User: The target is an acetyltransferase with this sequence: MSRPGAELRAVDEQIIAHVVANVREADRLEFEAIRGADVEQELRYAVEQSEEAFVLVSRGEPVVIFGCIRYDDRIGVPWMISTHAVTRHRAVFLQECRDQIERMRKRYAALINYTDARYEQALRWMQWLGFDMLDAVEYGVNGELFHPFTMRGELWAQH

The starting design is a 64-residue minibinder: MSEVKIVSIELNVEGLSEEGKKEKVEKALEEIREENKKKYEIYGHIFYVDEPALLLVILRKKKQ

Computed backbone of the complex, before any changes:
């Protein structure tokens, strides 16, 4: 799955600082809508709660941080935050999304999270990746609309 | 804020007609609704019919 010039790295303080400084506005708005905390606080919370979190670095640029929170034994909560570099690295970004989702599907019976209804590009990415998109619901602290998205995992196929 | 709660339920729908599957899902949803009605309402659900079948239910906290 490795691509020339692309790699996954652990998330450290320098990566968090870089991502916060270069986060796309839509990602910032999405993260801040949940609890009203700034994007750095929300990103640190997400990383802390995750079993694993990784940064995709492509040609020396941090592109996206992926993570997954274990909700319980059956449900994983995938999340991501992208930098403006994603527009120059779309192919590797989308391929890595697919690979991470396939990894997560092997660990859980289902994947579920919410995406900001204003973030139309993320909605298209989630649909392209094969998520089922549900009708929008008021979710964030200020009543912002989010679409729940779900996908059946493979955990139960082994039982 | 975690104003949302997720419930997952494995359902046995082997051999059931489409109407039978629907009926079983409706029964499970009613049970979840009753068990959680003090604090939550069902926002939505999705049913994956794979073997075994999985019902995901999204609950949101009721307004105070």
């Amino acid at each position: 799955m490795s691509r020339p010039g692309a790699e996954l790295r652990a998330v450290d303080e320098q990566i968090i600082a870089h991502v916060v400084a270069n986060v796309r506005e839509a990602d910032r708005l999405e993260f801040e809508a949940i609890r009203g905390a700034d994007v750095e606080q929300e990103l640190r919370y997400a990383v802390e709660q995750s079993e694993e979190a990784f940064v995709l670095v492509s040609r020396g640029e941090p592109v996206v941080i992926f993570g997954c929170i274990r909700y319980d034994d059956r449900i994983g909560v995938p999340w991501m935050i992208s930098t403006h570099a994603v527009t120059r690295h779309r192919a590797v970004f989308l391929q890595e999304c697919r690979d991470q989702i396939e990894r997560m599907r092997k660990r859980y019976a289902a994947l579920i999270n919410y995406t900001d209804a204003r973030y139309e590009q993320a909605l298209r990415w989630m649909q392209w990746l094969g998520f089922d998109m549900l009708d929008a619901v008021e979710y964030g602290v200020n009543g912002e609309l989010f679409h729940p998205f779900t996908m059946r995992g493979e955990l139960w196929a082994q039982h | 804020m975690s104003e949302v709660k997720i419930v997952s339920i494995e359902l046995n729908v082997e051999g059931l007609s489409e109407e039978g599957k629907k009926e079983k899902v409706e029964k499970a949803l009613e049970e979840i609704r009753e068990e959680n009605k003090k604090k939550y309402e069902i926002y939505g659900h999705i049913f994956y019919v794979d073997e075994p079948a999985l019902l995901l239910v999204i609950l949101r906290k009721k307004k105070q």

Advisor: The structures and outcomes that follow are all computed predictions, with no binding measurements behind them.

User: In what direction, if any, would Y48→R in the binder move binding?

Advisor: Steeply downward, by prediction. On the binder's second strand, Y48 hydrogen-bonds to target D132 and T150 and rests against M151 and R152. With arginine, no reliable complex emerges. A flexible, charged chain probably substitutes poorly for an aromatic ring here. The starting design remains the running best.

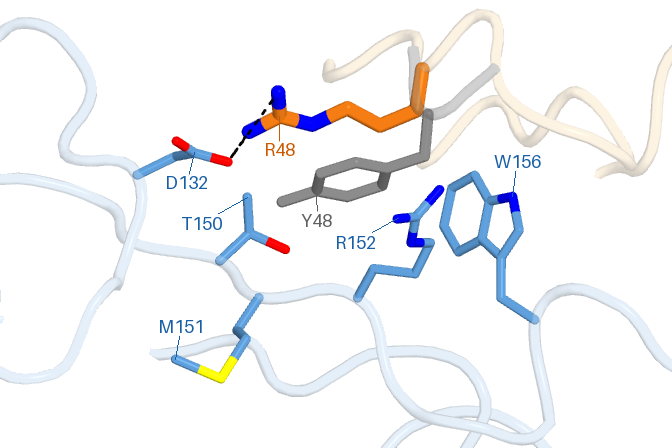
Y48→R near target D132, T150 and R152, with the old side chain in grey, the new one in orange and target residues in blue. These views use one predicted model apiece and draw its polar contacts as dashes; the text follows the consensus of the predictions, so the two can differ.

User: Can you tell me how binding shifts, if at all, with D50→L?

Advisor: Predicted binding shifts far downward. D50, also on the second strand, only grazes target R152, yet the leucine variant cannot be placed with confidence. So faint a contact does not explain so large a loss. Aspartate stays.

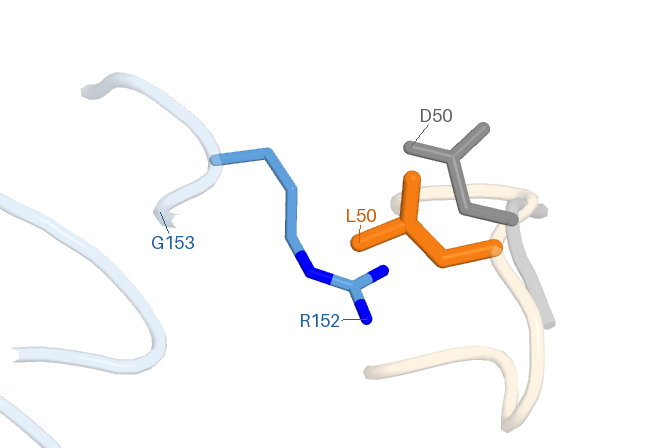
D50→L laid onto the earlier design's pose, beside target R152 and G153.

User: Give a verdict on I58→R: tighter, looser, or the same?

Advisor: Much looser, as modelled. I58 on the third strand lies against target I112 and P148, and the arginine variant has no dependable pose. The likely cost is bringing a charge onto a nonpolar patch. The running best is unchanged.

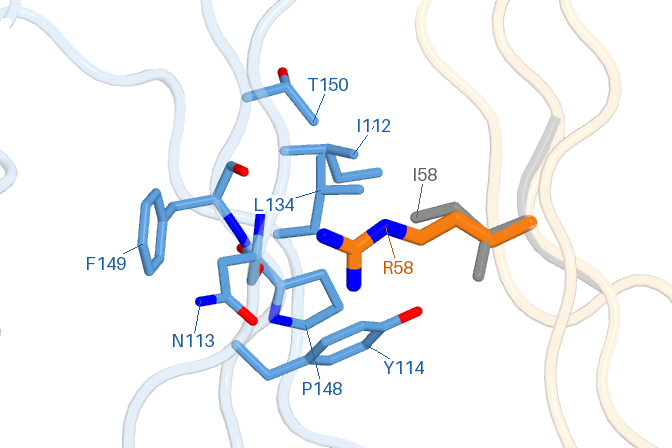
I58→R laid onto the earlier design's pose, among target I112, Y114, L134 and P148.

User: Is complex formation favoured or disfavoured by R60→L?

Advisor: Favoured in the prediction, making this the running best. R60 on the third strand leans on target V137, whereas leucine has no lasting target contact, and the binder changes position. Binder E10 gains a hydrogen bond to the backbone of target A157. Binder Y43 trades its bonds to the backbone of target D135 and A136 for packing and a hydrogen bond with Y114, while binder P52 loses its backbone bond to target R152. The benefit seems to come from this new seating.

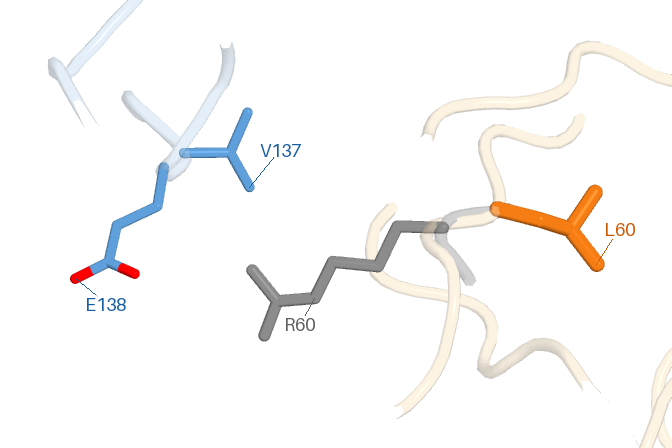
R60→L beside target V137 and E138.

User: Which way, if any, would I6→M, I9→D and E10→Y together move binding?

Advisor: Sharply downward, the prediction says. All three lie on the first strand. In the running best, I6 forms a backbone hydrogen bond with target Y71 and nestles among Y71, I75 and I112. Binder E10 reaches target W156, A157 and Q158, while binder I9 has no regular partner. The variant yields no trustworthy complex and is dropped, with no single replacement identifiable as the cause.

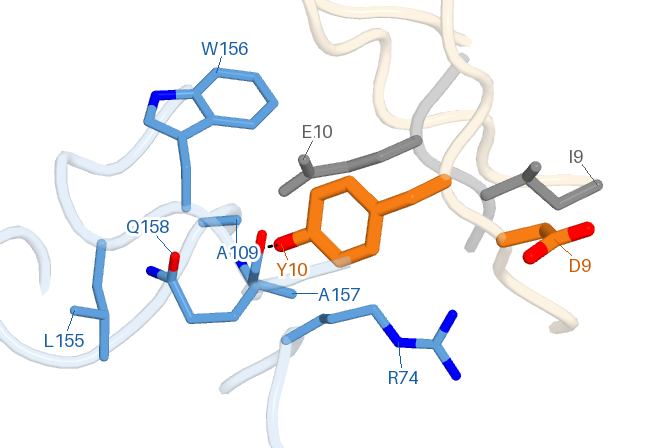
E10→Y and I9→D near target R74, W156, A157 and Q158.

User: How does binding shift, if at all, with I6→W alone?

Advisor: It is predicted to shift downward. Tryptophan keeps the backbone bond to target Y71, leaves I75, extends to L134, P148 and T150, and both touches and hydrogen-bonds to Y114. Meanwhile binder Y43 loses its hold on target Y114, and binder A53 leaves target Q158. The large ring may displace its neighbours, so a wider reach need not help. I6 stays.

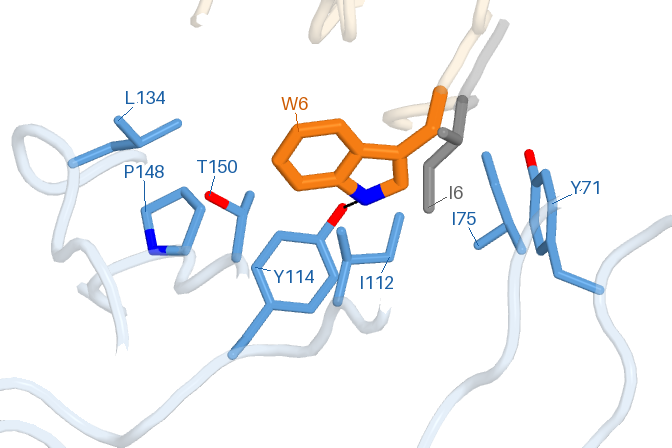
I6→W among target Y71, I112, Y114 and P148.

User: Tighter, looser, or the same with Y48→L?

Advisor: Far looser, by computation. Tyrosine bonds to target D132 and T150 and now lies against W156 as well as M151 and R152. Leucine leaves the binder without a convincing pose, suggesting that hydrophobicity alone cannot replace the broad, flat ring. Y48 is kept.

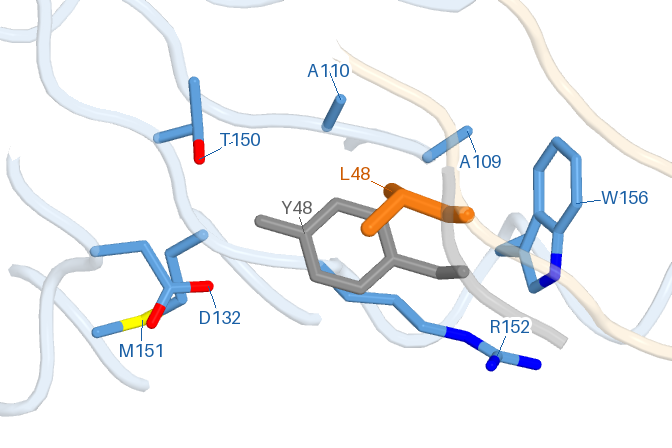
Y48→L near target D132, T150, R152 and W156.

User: Do V4→I, P52→R and V57→A together favour or disfavour the complex?

Advisor: They strongly disfavour it in the prediction. V4 on the first strand meets target Y114 and Y139, loop residue P52 brushes target Q158, and V57 on the third strand covers target I112. The variant has no reliable placement and is set aside. Shrinking V57 could uncover the nonpolar patch, but the three effects cannot be separated.

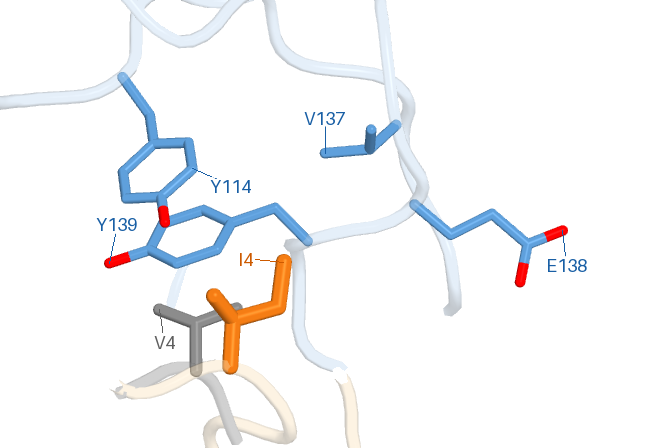
V4→I beside target Y114 and Y139.

User: In what direction, if any, would L55→V move binding?

Advisor: Far downward, as computed. In the running best's pose, L55 on the third strand sits against target A109 and W156. With valine, no credible complex is found. Its shorter, β-branched side chain may fail to span those two residues. Leucine is retained.

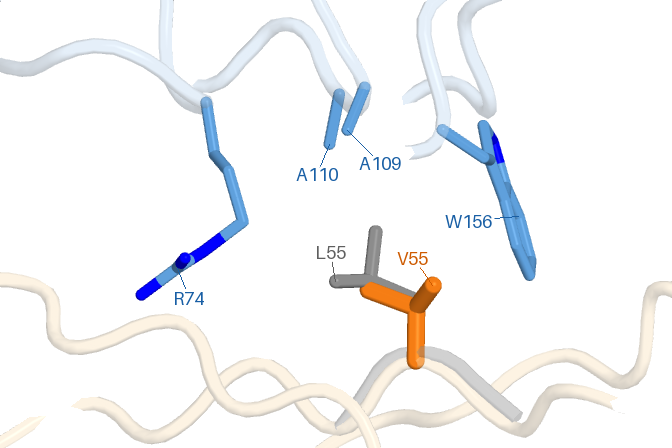
L55→V laid onto the earlier design's pose, near target A109 and W156.

User: Can you say how binding shifts, if at all, with V4→H?

Advisor: Predicted binding shifts upward, and this variant becomes the running best. Valine touches target Y114 and Y139. Histidine gives up Y114, stays against Y139 and adds a hydrogen bond to the backbone of target E138. A ring with polar nitrogens plausibly suits this loop, which offers both an aromatic face and accessible backbone.

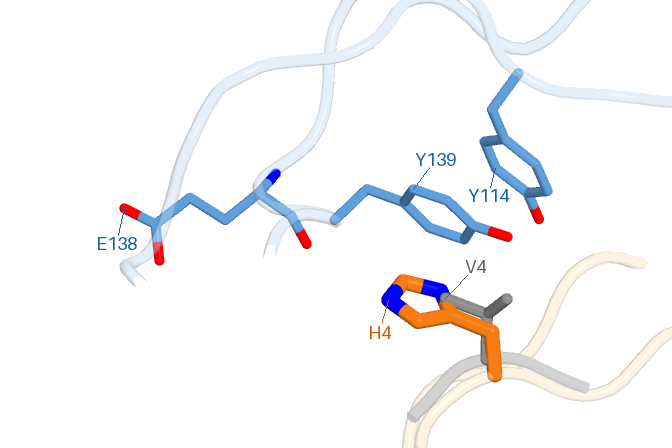
V4→H beside target Y114, E138 and Y139.

User: What is the verdict on S2→P, Y43→V and I46→Q together?

Advisor: Tighter, by prediction, so all three join the running best. Position 2, in a binder loop, has no persistent target contact either way. On the second strand, V43 keeps tyrosine's contact with target V137 but loses Y114, and Q46 keeps isoleucine's contact with target T150 but loses D132. Binder H4 moves its hydrogen bond to the backbone of target Y139, binder Y48 adds one to the backbone of target T150, and binder K61 settles against target E138. These adjustments may underlie the gain, but no replacement can be credited alone.

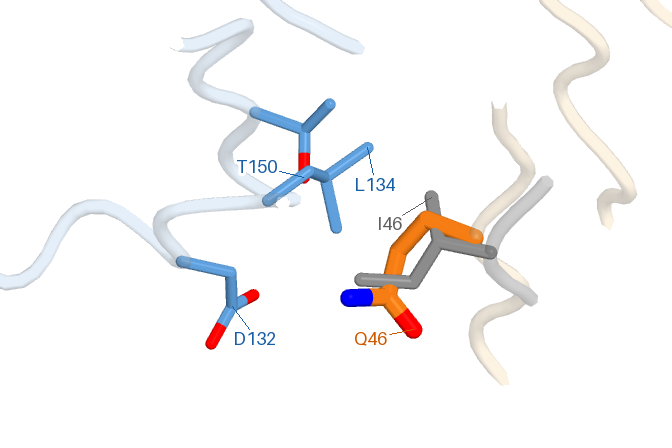
I46→Q near target D132, L134 and T150.

User: Is complex formation favoured or disfavoured by E10→D, V49→G and L59→W?

Advisor: Heavily disfavoured, as modelled. Position 10 exchanges its bond to the backbone of target A157 for a salt bridge with R74. V49 on the second strand has a backbone bond to target R152, whereas glycine only skims R152 and W156. On the third strand, position 59 moves from target P148 to I112, L134 and T150. Binder S8 also loses its backbone bond to target R74. Flexible glycine and bulky tryptophan could each disturb the strands' fit, though neither is isolated. None is carried forward.

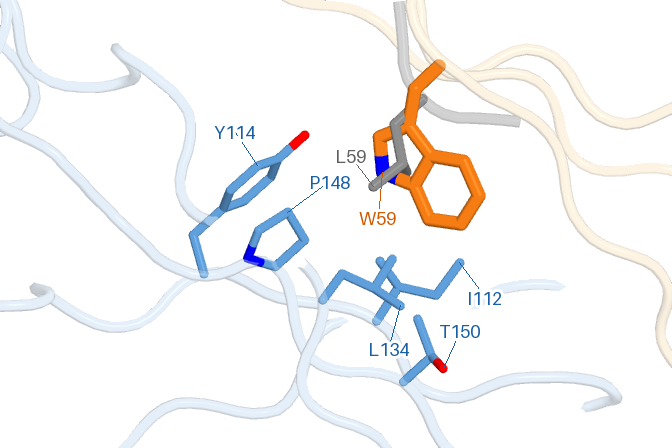
L59→W among target I112, L134, P148 and T150.

User: Which way, if any, would V43→I move binding?

Advisor: Neither way; predicted binding stays about level. Both side chains rest on target V137. Binder A53 picks up target Q158, and binder K61 switches from packing against target E138 to bonding with its backbone. Either branched side chain appears adequate, and the running best keeps V43.

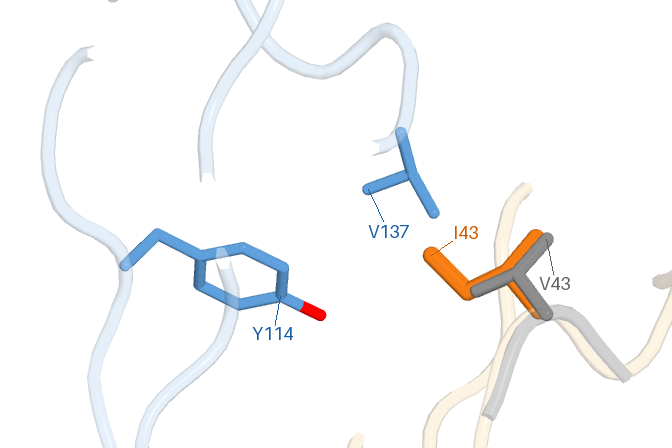
V43→I beside target Y114 and V137.

User: How does binding shift, if at all, with D50→Y?

Advisor: It hardly shifts in the prediction. D50 now lies against target R152 and W156 and forms a salt bridge with R152. Tyrosine keeps that packing and replaces the bridge with hydrogen bonds to the backbone of target A109 and G153. Among other adjustments, binder Y48 loses target W156 while binder E10 gains it. The exchanges seem to balance, perhaps because tyrosine, unlike leucine, still offers a polar group. D50 stays.

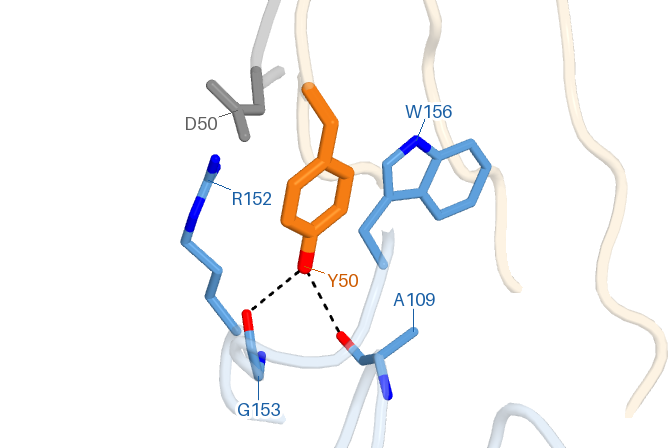
D50→Y near target A109, R152, G153 and W156.

User: Tighter, looser, or the same with I6→F, D50→E and L59→T?

Advisor: Much looser, by computation. F6 retains isoleucine's contacts and adds target V77 and Y114. Binder E50 still touches target W156 but loses R152, salt bridge included. Where binder L59 rests on target P148, threonine makes only glancing contact with I112, Y114 and P148. Crowding, the lost charge pair or thinner nonpolar cover could each contribute. The running best stands.

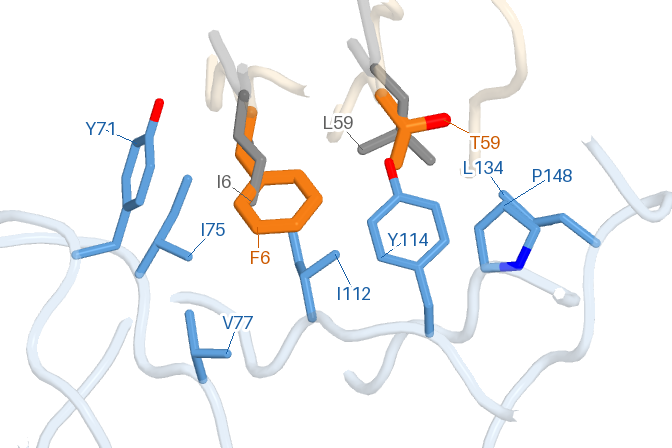
I6→F and L59→T among target Y71, V77, I112, Y114 and P148.

User: Do H4→W, K5→V and A53→V favour or disfavour the complex?

Advisor: Neither; predicted formation is essentially unaffected. W4 loses histidine's bond to the backbone of target Y139 but spreads across Y114, V137, E138 and Y139. Its first-strand neighbour at position 5 still only grazes target Y71, and position 53 on the third strand still meets target W156. Broader packing may offset the missing bond. These replacements are not adopted.

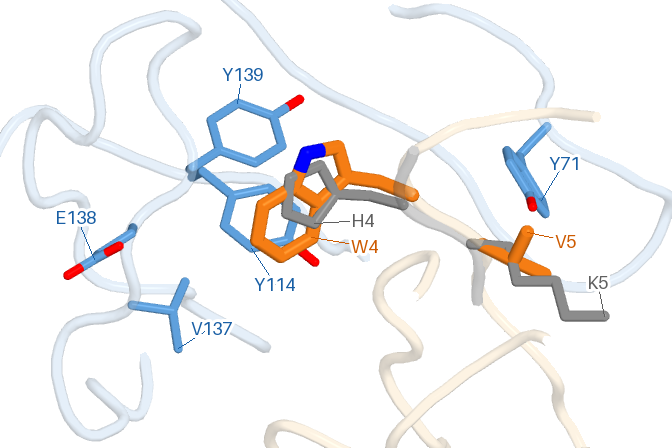
H4→W and K5→V near target Y71, Y114, E138 and Y139.

User: In what direction, if any, would V7→P, V49→F and L54→I move binding?

Advisor: Downward, according to the prediction. Position 7 has no stable target contact before or after, F49 keeps the backbone bond to target R152, and position 54 on the third strand loses a faint touch on target W156. Binder Q46 gains bonds to target D132 and T150, while binder Y48 trades its bond to D132 for one to the backbone of R152. On the first strand, H4 loses its bond to target Y139 and S8 leaves target I75. Proline, lacking a backbone NH, may distort that strand, though its effect is not isolated. The running best is unchanged.

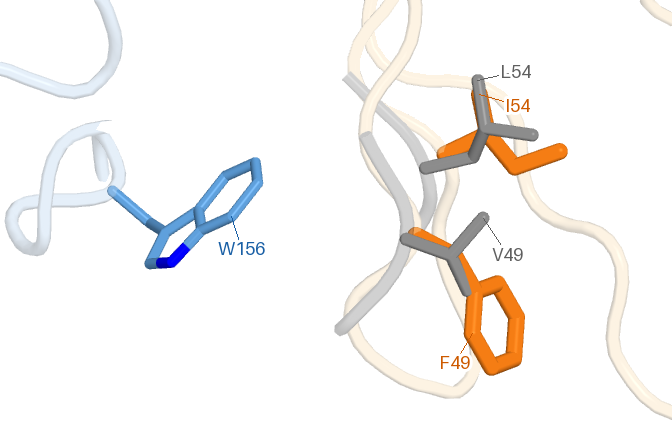
V49→F and L54→I beside target W156.

User: Can you tell me how binding shifts, if at all, with Y48→W?

Advisor: It is expected to stay about the same. Tryptophan loses tyrosine's hydrogen bonds to target D132 and T150 but lies across A110, T150, M151, R152 and W156. Binder Q46 takes up a bond to target D132, while binder H4 and V49 lose theirs to target Y139 and R152. Set beside arginine and leucine, this suggests the aromatic surface matters more than the hydroxyl. Y48 stays.

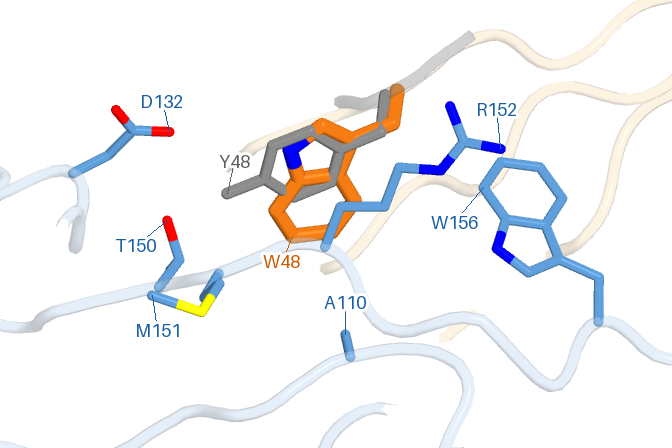
Y48→W among target A110, D132, T150, R152 and W156.

User: Which design ranks highest overall?

Advisor: The one carrying S2→P, V4→H, Y43→V, I46→Q and R60→L. It ranks far above the start, with a confidently predicted interface.

Its sequence is: MPEHKIVSIELNVEGLSEEGKKEKVEKALEEIREENKKKYEIVGHQFYVDEPALLLVILLKKKQ

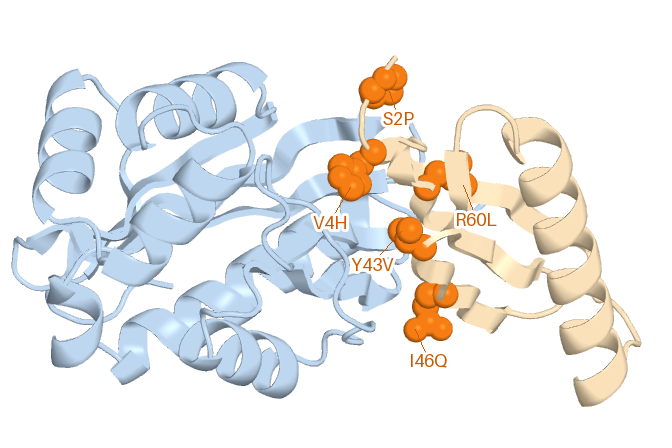
The whole final complex, with the target in pale blue, the binder in pale orange and side chains that differ from the start as orange spheres.

User: What does this target want from a binder?

Advisor: The predictions favour three strands held by backbone hydrogen bonds, from binder I6 and S8 to target Y71 and R74, and from binder V49 to target R152. Nonpolar side chains fill in around them: binder I6 and V57 on target I112, L55 on target A109 and W156, and L59 on target P148. Leucine is preferred to arginine at binder position 60, apparently through the overall pose.

They also favour a large aromatic residue at binder position 48, against target M151, R152 and W156, and a ring at position 4, against target Y139. Binder position 50 accepts aspartate or tyrosine, both making polar contacts, and position 43 accepts valine or isoleucine against target V137.

On the binder, they argue against arginine or leucine at 48, tryptophan at 6 and valine at 55, and, in the starting pose, leucine at 50 or arginine at 58. Glycine and proline within the strands also merit caution, although that evidence comes only from combined replacements.